Researcher: The target is the copper chaperone CopZ from Chitinophagaceae.

Target sequence: MKKMVSLFAAGLMLLAVKANAQEKKAEWITLKVPQLKCWECKDRLEKYLTREKGPNSDAGIVKWQIVMGAGTIRIQYMPSRITPDYIKTAINNAGFDADETKATEDSYKTLPPVCKRPEEGGGPQKGKPCNIPPQQ

Starting binder sequence: ESLRTRIIKRILRQIIFKTFDRINKRILKEVKRLGKAGKVKESNRVMEFHRAVQRFRRRLLKAVERIQ

Predicted complex (target, then binder):
């Protein structure tokens, strides 16, 4: 009885050690965010994404690359910490559409006019370029 | 570092990874549900909780690395 219990306990410990103890590698996702026309919209989105990065990428986002005009963002993330569905939801809660997912209504309402959907009047106003931050 | 210490650290890291994977799955499911329901305030509160959980995970992993 005591020797069999010891063998089972040792067996459970060996099975636990056998499982992978390393964190999964970072992955990339590409998302379309058509509202990324103006620097203000990029700035707002980056502030929200920075929250989901956190110190040492603890929250899960590692870095991102935005192509304004095309309205695309590539996001590097740690899949053990955050998922594409979470990232899309965070973008939606910031007021932006992400691929097929729609911005939450309450957050969308708080967007500057230049950050509304293009079909709802977002983007440059009266021919004024908006892709460069104003001078300080 | 002794072999015993290396094995203990590996076991503890594995427990931490498994435990937080379960917690993260539940958190991410709730974030998605609340976001789709238009409950932005609640979704953002769960996102704050997720960030706190990840900071705690990091602190635990750091503590494991300091074991002698």
């Amino acid at each position: 009885m005591k020797k069999m219990v010891s063998l089972f306990a040792a067996g459970l410990m060996l099975l636990a050690v056998k499982a992978n103890a390393q964190e999964k590698k970072a992955e990339w996702i590409t998302l379309k965010v058509p509202q990324l026309k103006c620097w203000e919209c990029k700035d707002r989105l980056e502030k929200y994404l920075t929250r989901e990065k956190g110190p040492n990428s603890d929250a899960g986002i590692v870095k991102w690359q935005i192509v304004m005009g095309a309205g695309t963002i590539r996001i590097q993330y740690m899949p053990s910490r955050i998922t594409p569905d979470y990232i899309k939801t965070a973008i939606n809660n910031a007021g932006f559409d992400a691929d097929e997912t729609k911005a939450t209504e309450d957050s969308y309402k708080t967007l500057p006019p230049v950050c509304k959907r293009p079909e709802e009047g977002g983007g440059p106003q009266k021919g004024k370029p908006c892709n460069i931050p104003p001078q300080q | 570092e002794s072999l015993r210490t290396r094995i203990i650290k590996r076991i503890l890291r594995q427990i931490i990874f498994k435990t937080f994977d379960r917690i993260n799955k539940r958190i991410l499911k709730e974030v998605k549900r609340l976001g789709k329901a238009g409950k932005v305030k609640e979704s953002n509160r769960v996102m704050e909780f997720h960030r706190a959980v990840q900071r705690f995970r990091r602190r635990l992993l750091k503590a494991v690395e300091r074991i002698q």

Modeller: All structures and verdicts on binding here are predictions from a modelled interface, not measurements.

Researcher: How does p.Lys32Arg, in the binder's first helix, fare?

Modeller: It is predicted to be neutral, so the starting design remains the running best. Lysine and arginine both rest against the target's Asp85 and form a salt bridge with it. Hydrogen bonds appear elsewhere, but exchanging these long, positive side chains brings no net gain.

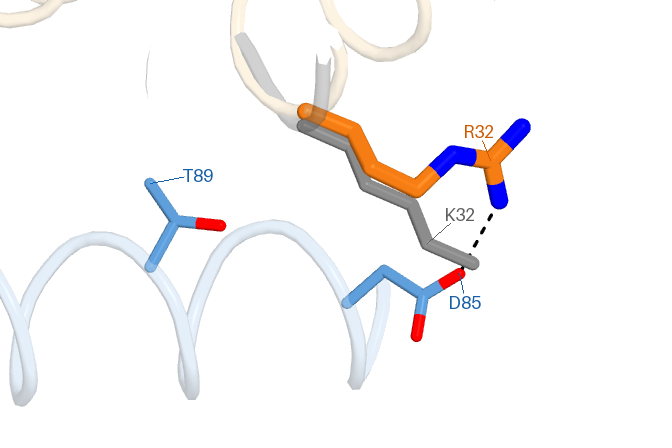
The p.Lys32Arg site, with the old side chain in gray, the new one in orange, and target Asp85 and Thr89 in blue. Throughout, dashed lines are the polar contacts of just the one model drawn; some don't hold up in repeat predictions, and the text doesn't count them.

Researcher: What about p.Val40Thr, in the second helix?

Modeller: This candidate ranks higher and becomes the running best. Valine simply lies against target Thr104. Threonine hydrogen-bonds to target Thr104 and Asp106, also bonds to Asp106 through its backbone, and touches target Asn93. It is about the size of valine but carries a hydroxyl, which probably suits this polar patch better. Nearby, binder Asn44 gains a hydrogen bond to Asn93.

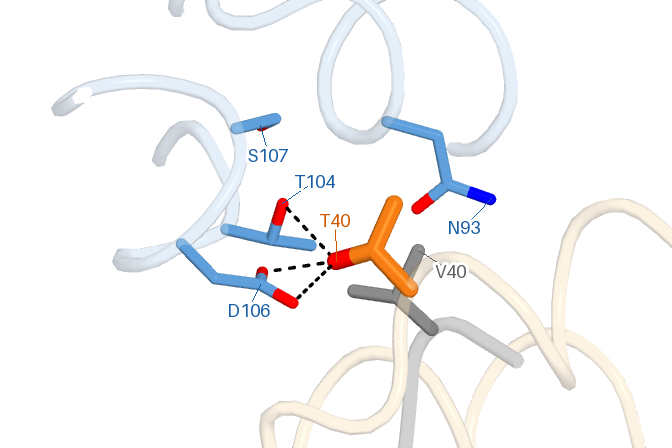
The p.Val40Thr site with target Asn93, Thr104, Asp106 and Ser107.

Researcher: With Thr40 in place, what does p.Asp21Glu do in the first helix?

Modeller: The ranking hardly moves, and the mutation is set aside. Aspartate has no stable contact with the target, while the longer glutamate reaches target Lys24 to form a salt bridge. Such pairs compete with water, which may explain why this one adds so little.

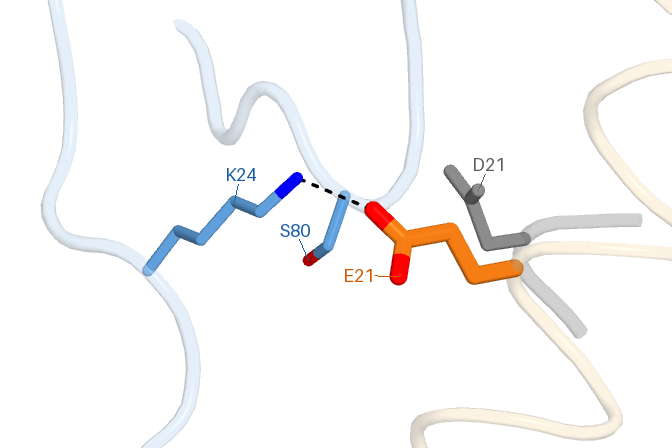
The p.Asp21Glu site with target Lys24 and Ser80.

Researcher: And p.Phe17Trp together with p.Lys32Arg, both in the first helix?

Modeller: The pair is predicted to be neutral, and neither is kept. Binder Phe17 lies along the target's Ala21, Gln22 and Glu23, whereas the larger tryptophan meets target Ser80 instead. Arg32 preserves the salt bridge to target Asp85, and binder Arg57 loses its bridge to Glu23. The interface appears to tolerate this rearrangement.

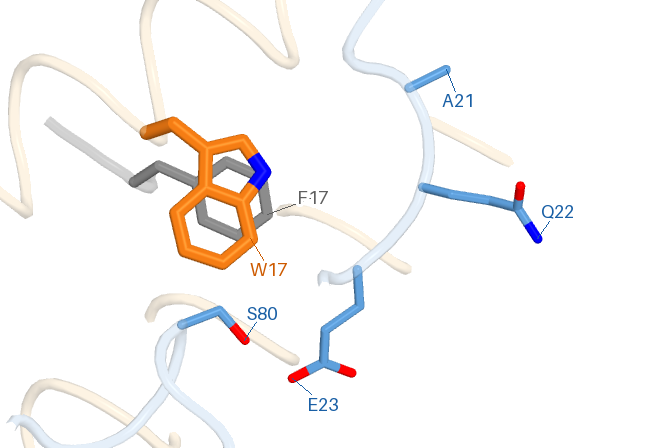
The p.Phe17Trp site with target Ala21, Gln22, Glu23 and Ser80.

Researcher: What happens with p.Gln14Lys, earlier in that helix?

Modeller: It ranks about the same, so Gln14 stays. Glutamine sits against target Ala19 and Ala21, and lysine shifts to Asn20 in the same loop. The added positive charge finds no acidic partner.

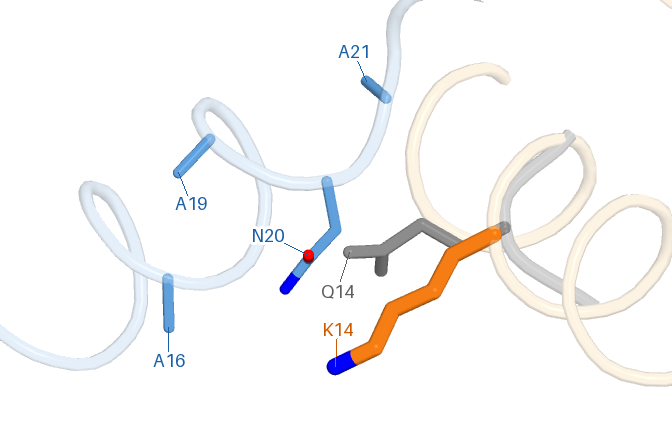
The p.Gln14Lys site with target Ala16, Ala19, Asn20 and Ala21.

Researcher: How does p.Ile27Leu, also in the first helix, compare?

Modeller: It ranks lower and is dropped. Isoleucine only grazes target Tyr86, and leucine makes no lasting contact. Elsewhere, binder Leu28 gains contact with target Thr83, while binder Phe17 loses target Gln22. These small shifts do not clearly explain the decline.

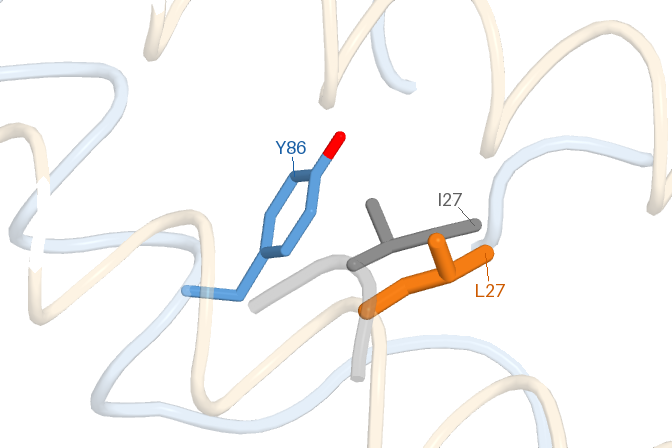
The p.Ile27Leu site with target Tyr86.

Researcher: What about p.Lys39Gln in the binder's loop, with p.Gln54Tyr in the second helix?

Modeller: That combination is predicted to be strongly deleterious, and the running best stands. Lys39 brushes target Asp106, a contact that glutamine does not sustain. Gln54 rests against target Ala59 and Arg81, but tyrosine keeps only Arg81. Binder Phe17 also loses its hold on the target's Ala21 to Glu23 stretch. The bulky ring may shift the binder, or the lost charge near Asp106 may matter, but the effects cannot be separated.

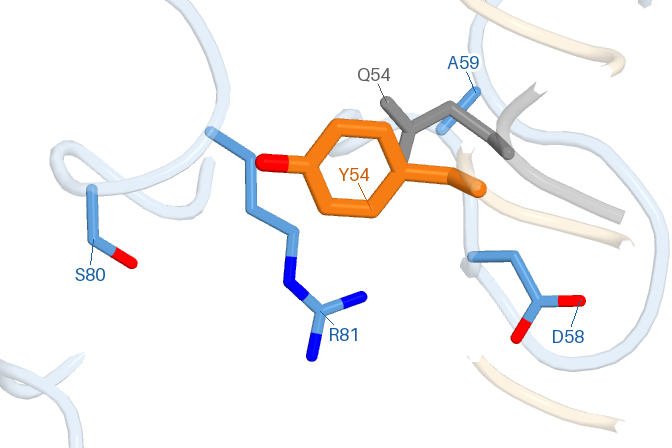
The p.Gln54Tyr site with target Asp58, Ala59, Ser80 and Arg81.

Researcher: Where does p.Thr5Ile, near the start of the first helix, rank?

Modeller: About level with the running best, and it is not carried forward. Neither side chain engages the target steadily, so the extra hydrophobic surface seems to have nothing there to cover.

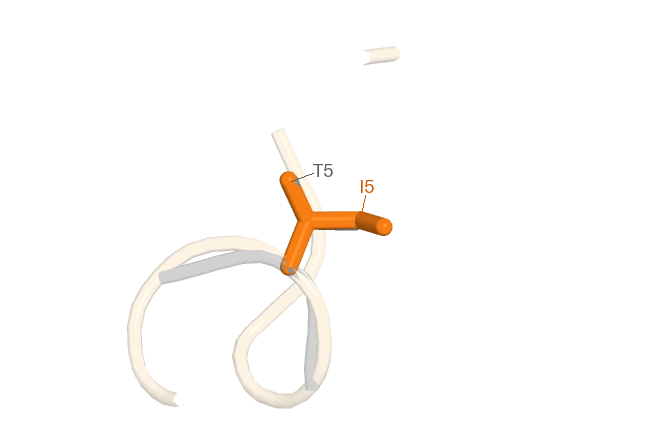
The p.Thr5Ile site, with the old binder laid onto the new pose and no target residue near enough to draw.

Researcher: What does p.Lys32Val do?

Modeller: It is predicted to be beneficial, and Val32 joins Thr40 in the running best. The salt bridge to target Asp85 gives way to simple packing against that residue. Along the same helix, binder Asn24 gains a hydrogen bond to the backbone of target Arg81, binder Leu28 trades Asp85 for target Ile82, and binder Val31 meets target Tyr86. A compact side chain may let the helix settle in a way that neither lysine nor arginine allows.

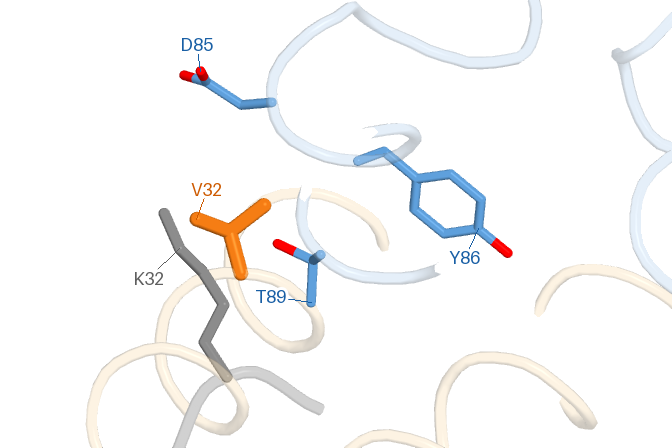
The p.Lys32Val site with target Asp85, Tyr86 and Thr89.

Researcher: On that background, how does p.Asn24Leu fare?

Modeller: It comes out neutral, so Asn24 remains. Asparagine hydrogen-bonds to the backbone of target Ser80 and Arg81, whereas leucine's side chain cannot and only skims Ser80. Binder Gln54 gains a bond to the Arg81 backbone, which may offset the loss.

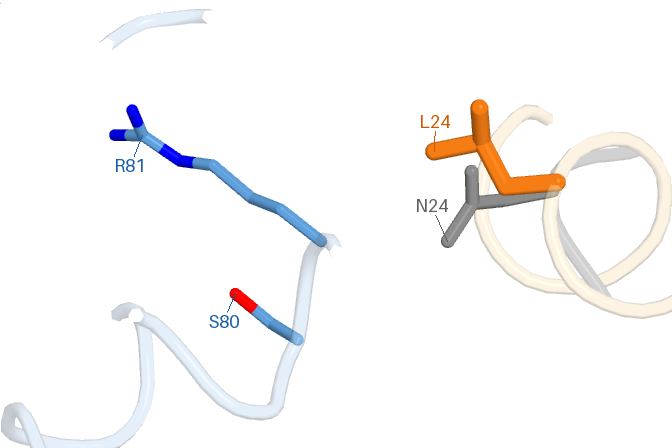
The p.Asn24Leu site with target Ser80 and Arg81.

Researcher: And p.Met47Tyr, in the second helix?

Modeller: This candidate ranks far lower and is discarded. Methionine nestles among target Glu52, Tyr86 and Ala90. With tyrosine, the binder cannot be placed reliably, so its contacts are unknown. A plausible reading is that a flexible, unbranched chain fits this space and a rigid aromatic ring does not.

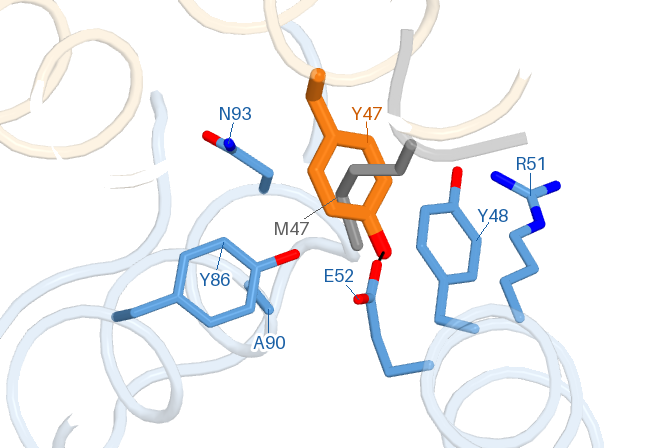
The p.Met47Tyr site with target Tyr48, Arg51, Glu52, Tyr86, Ala90 and Asn93.

Researcher: What about p.Arg55Tyr, further along that helix?

Modeller: The prediction is neutral, and Arg55 is retained. Arginine makes only glancing contact with target Asp58, while tyrosine leans on target Pro55. Aromatic rings often pair well with proline, but here the contact brings no clear advantage.

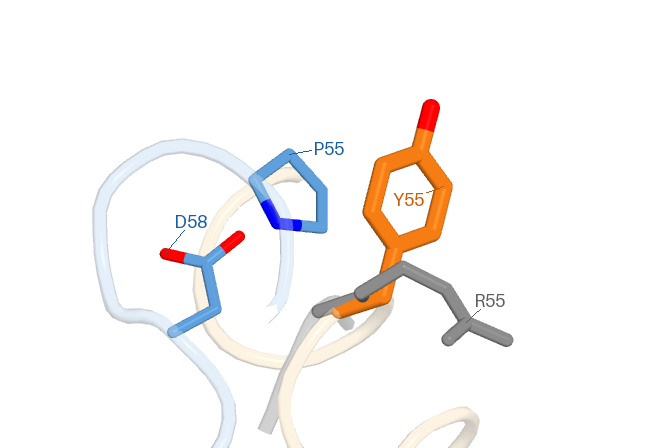
The p.Arg55Tyr site with target Pro55 and Asp58.

Researcher: How does p.Arg58Leu, a helical turn later, compare?

Modeller: It ranks about the same and is not adopted. Arginine lies against target Asn56 and Asp58, and leucine keeps only Asp58. Binder His50 also loses its hydrogen bond to target Tyr86, without evident cost.

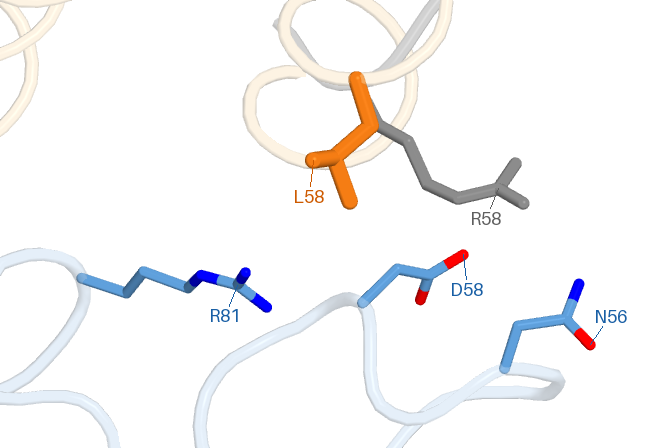
The p.Arg58Leu site with target Asn56, Asp58 and Arg81.

Researcher: And p.Arg58Glu at the same position?

Modeller: Reversing the charge is also predicted to be neutral, leaving Arg58 in place. Glutamate loses target Asn56, still touches target Asp58 and forms a salt bridge with target Arg81. Having both acidic and basic residues within reach may be why this position accepts either charge.

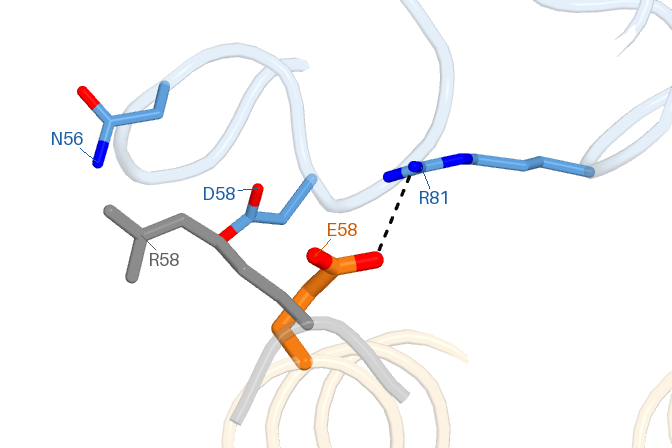
The p.Arg58Glu site with target Asn56, Asp58 and Arg81.

Researcher: What happens when p.Asp21Glu is paired with p.Leu28Ala in the first helix?

Modeller: The candidate ranks higher, and both mutations enter the running best. Asp21 only grazes target Ser80, whereas Glu21 rests against target Ser80 and Lys24 and forms a salt bridge with the lysine. Ala28 keeps leucine's contact with target Tyr86 and exchanges target Ile82 for Thr83. In the binder's second helix, Met47 gains target Asn93 but loses Glu52, and His50 gains target Ala59.

The smaller residue at 28 may let the helices seat differently. Glu21 alone is neutral in the earlier candidate, but that one has Lys32, and Ala28 never appears as a single mutation, so the credit belongs to the pair.

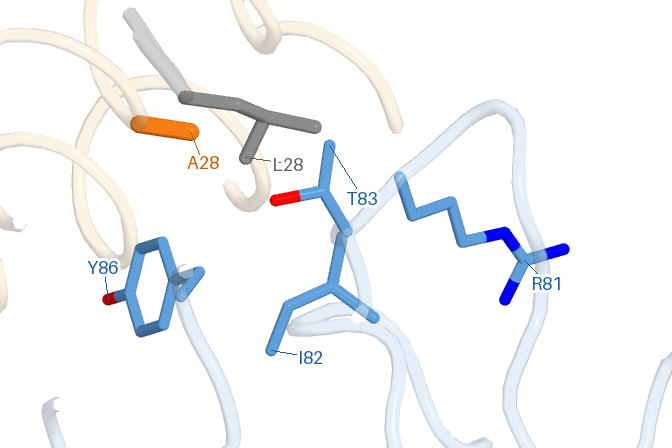
The p.Leu28Ala site with target Arg81, Ile82, Thr83 and Tyr86.

Researcher: Where does p.Arg10Ser, in the first helix, rank?

Modeller: Roughly level, so Arg10 stays. Arginine brushes target Ala19 and Asn20, while serine hydrogen-bonds to the backbone of target Ala16. This exchange at the edge of the interface seems to matter little.

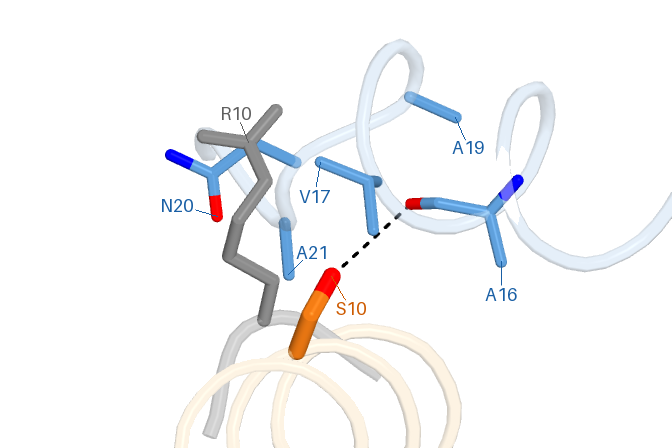
The p.Arg10Ser site with target Ala16, Val17, Ala19, Asn20 and Ala21.

Researcher: What about p.Phe17Met with p.Arg58Phe?

Modeller: Together they are predicted to be neutral, and neither is carried forward. Met17 keeps contact with target Glu23 but loses Gln22. Phe58 gives up the salt bridge that arginine makes with target Asp58 in the running best, and only skims that residue and target Asn56. The result fits the tolerance already seen at both binder positions.

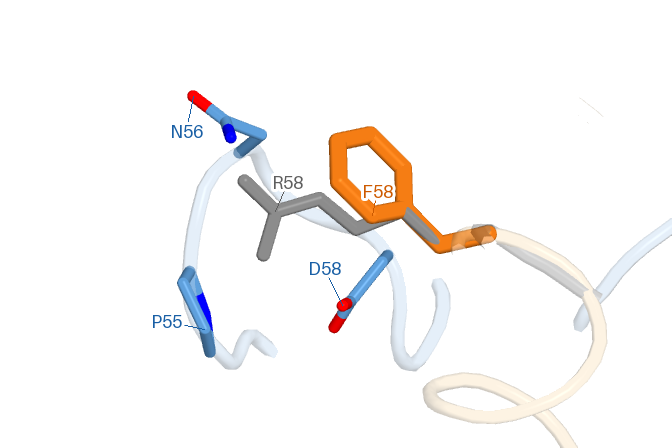
The p.Arg58Phe site with target Pro55, Asn56 and Asp58.

Researcher: How do p.Glu21Asp and p.Val32Lys fare together?

Modeller: They are predicted to be deleterious, so Glu21 and Val32 remain. Asp21 still forms a salt bridge with target Lys24, and Lys32 forms one with target Asp85, but the packing these positions had against target Lys24, Ser80 and Asp85 is gone. Binder His50 also loses its hydrogen bond to target Tyr86. Neither mutation can be blamed alone, though the result suggests that fit matters more here than charge pairing.

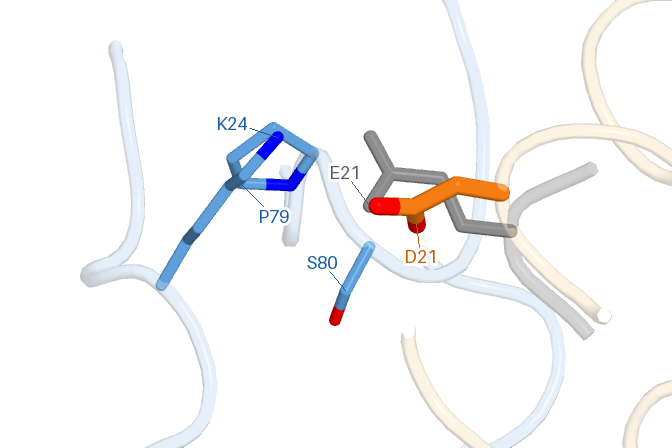
The p.Glu21Asp site with target Lys24, Pro79 and Ser80.

Researcher: What does p.Gln54Met do?

Modeller: It ranks about the same, and the running best is unchanged. Glutamine lies against target Asp58 and Ala59 and hydrogen-bonds to the Asp58 backbone. Methionine loses that bond but keeps the packing and adds target Arg81. A flexible chain of similar size appears to be enough.

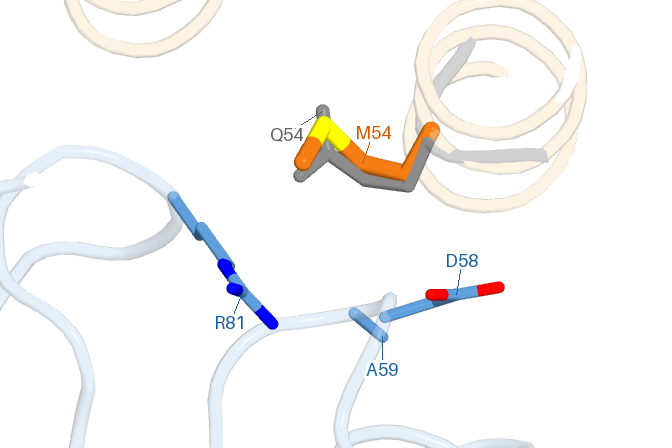
The p.Gln54Met site with target Asp58, Ala59 and Arg81.

Researcher: Which design is best overall?

Modeller: The one carrying p.Asp21Glu, p.Leu28Ala, p.Lys32Val and p.Val40Thr. It ranks far higher than the start, and its interface is predicted with confidence.

Its sequence is: ESLRTRIIKRILRQIIFKTFERINKRIAKEVVRLGKAGKTKESNRVMEFHRAVQRFRRRLLKAVERIQ

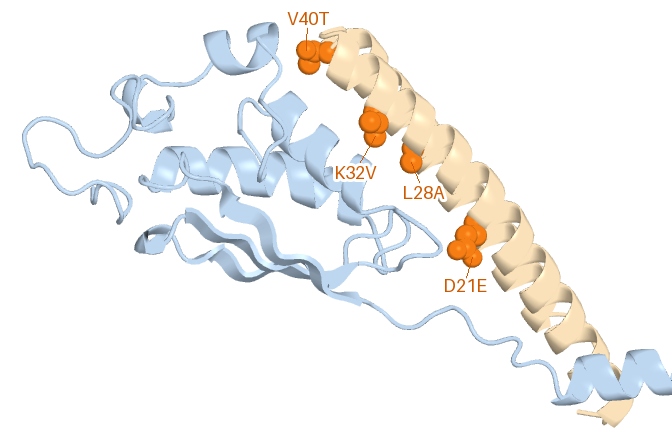
The whole final complex, with the target in pale blue, the binder in pale orange, and side chains that differ from the start as orange spheres.

Researcher: What does this target want from a binder?

Modeller: The predictions favor a close fit around the target helix that carries Asp85, Tyr86, Thr89, Ala90 and Asn93. The binder's first helix meets it with compact nonpolar residues, Ala28, Val31 and Val32, and the second adds flexible Met47 and His50, which hydrogen-bonds to Tyr86. The polar patch around target Asn93 and Thr104 suits small hydrogen-bonding side chains, with Thr40 preferred to valine and accompanied by binder Ser43 and Asn44. Binder Glu21, reaching target Lys24, is favored in combination with Ala28.

Binder positions 10, 14, 17, 24, 55 and 58, which mostly face target loops, accept the substitutions tried, and a new salt bridge or hydrogen bond does not reliably raise the ranking. Binder Arg51 and Arg57 pair with target Glu52 and Glu23, though their importance is untested. The predictions favor keeping isoleucine over leucine at binder position 27, and valine over a long, positive side chain at 32. They weigh most heavily against tyrosine at 47, and against tyrosine at 54 combined with glutamine at 39.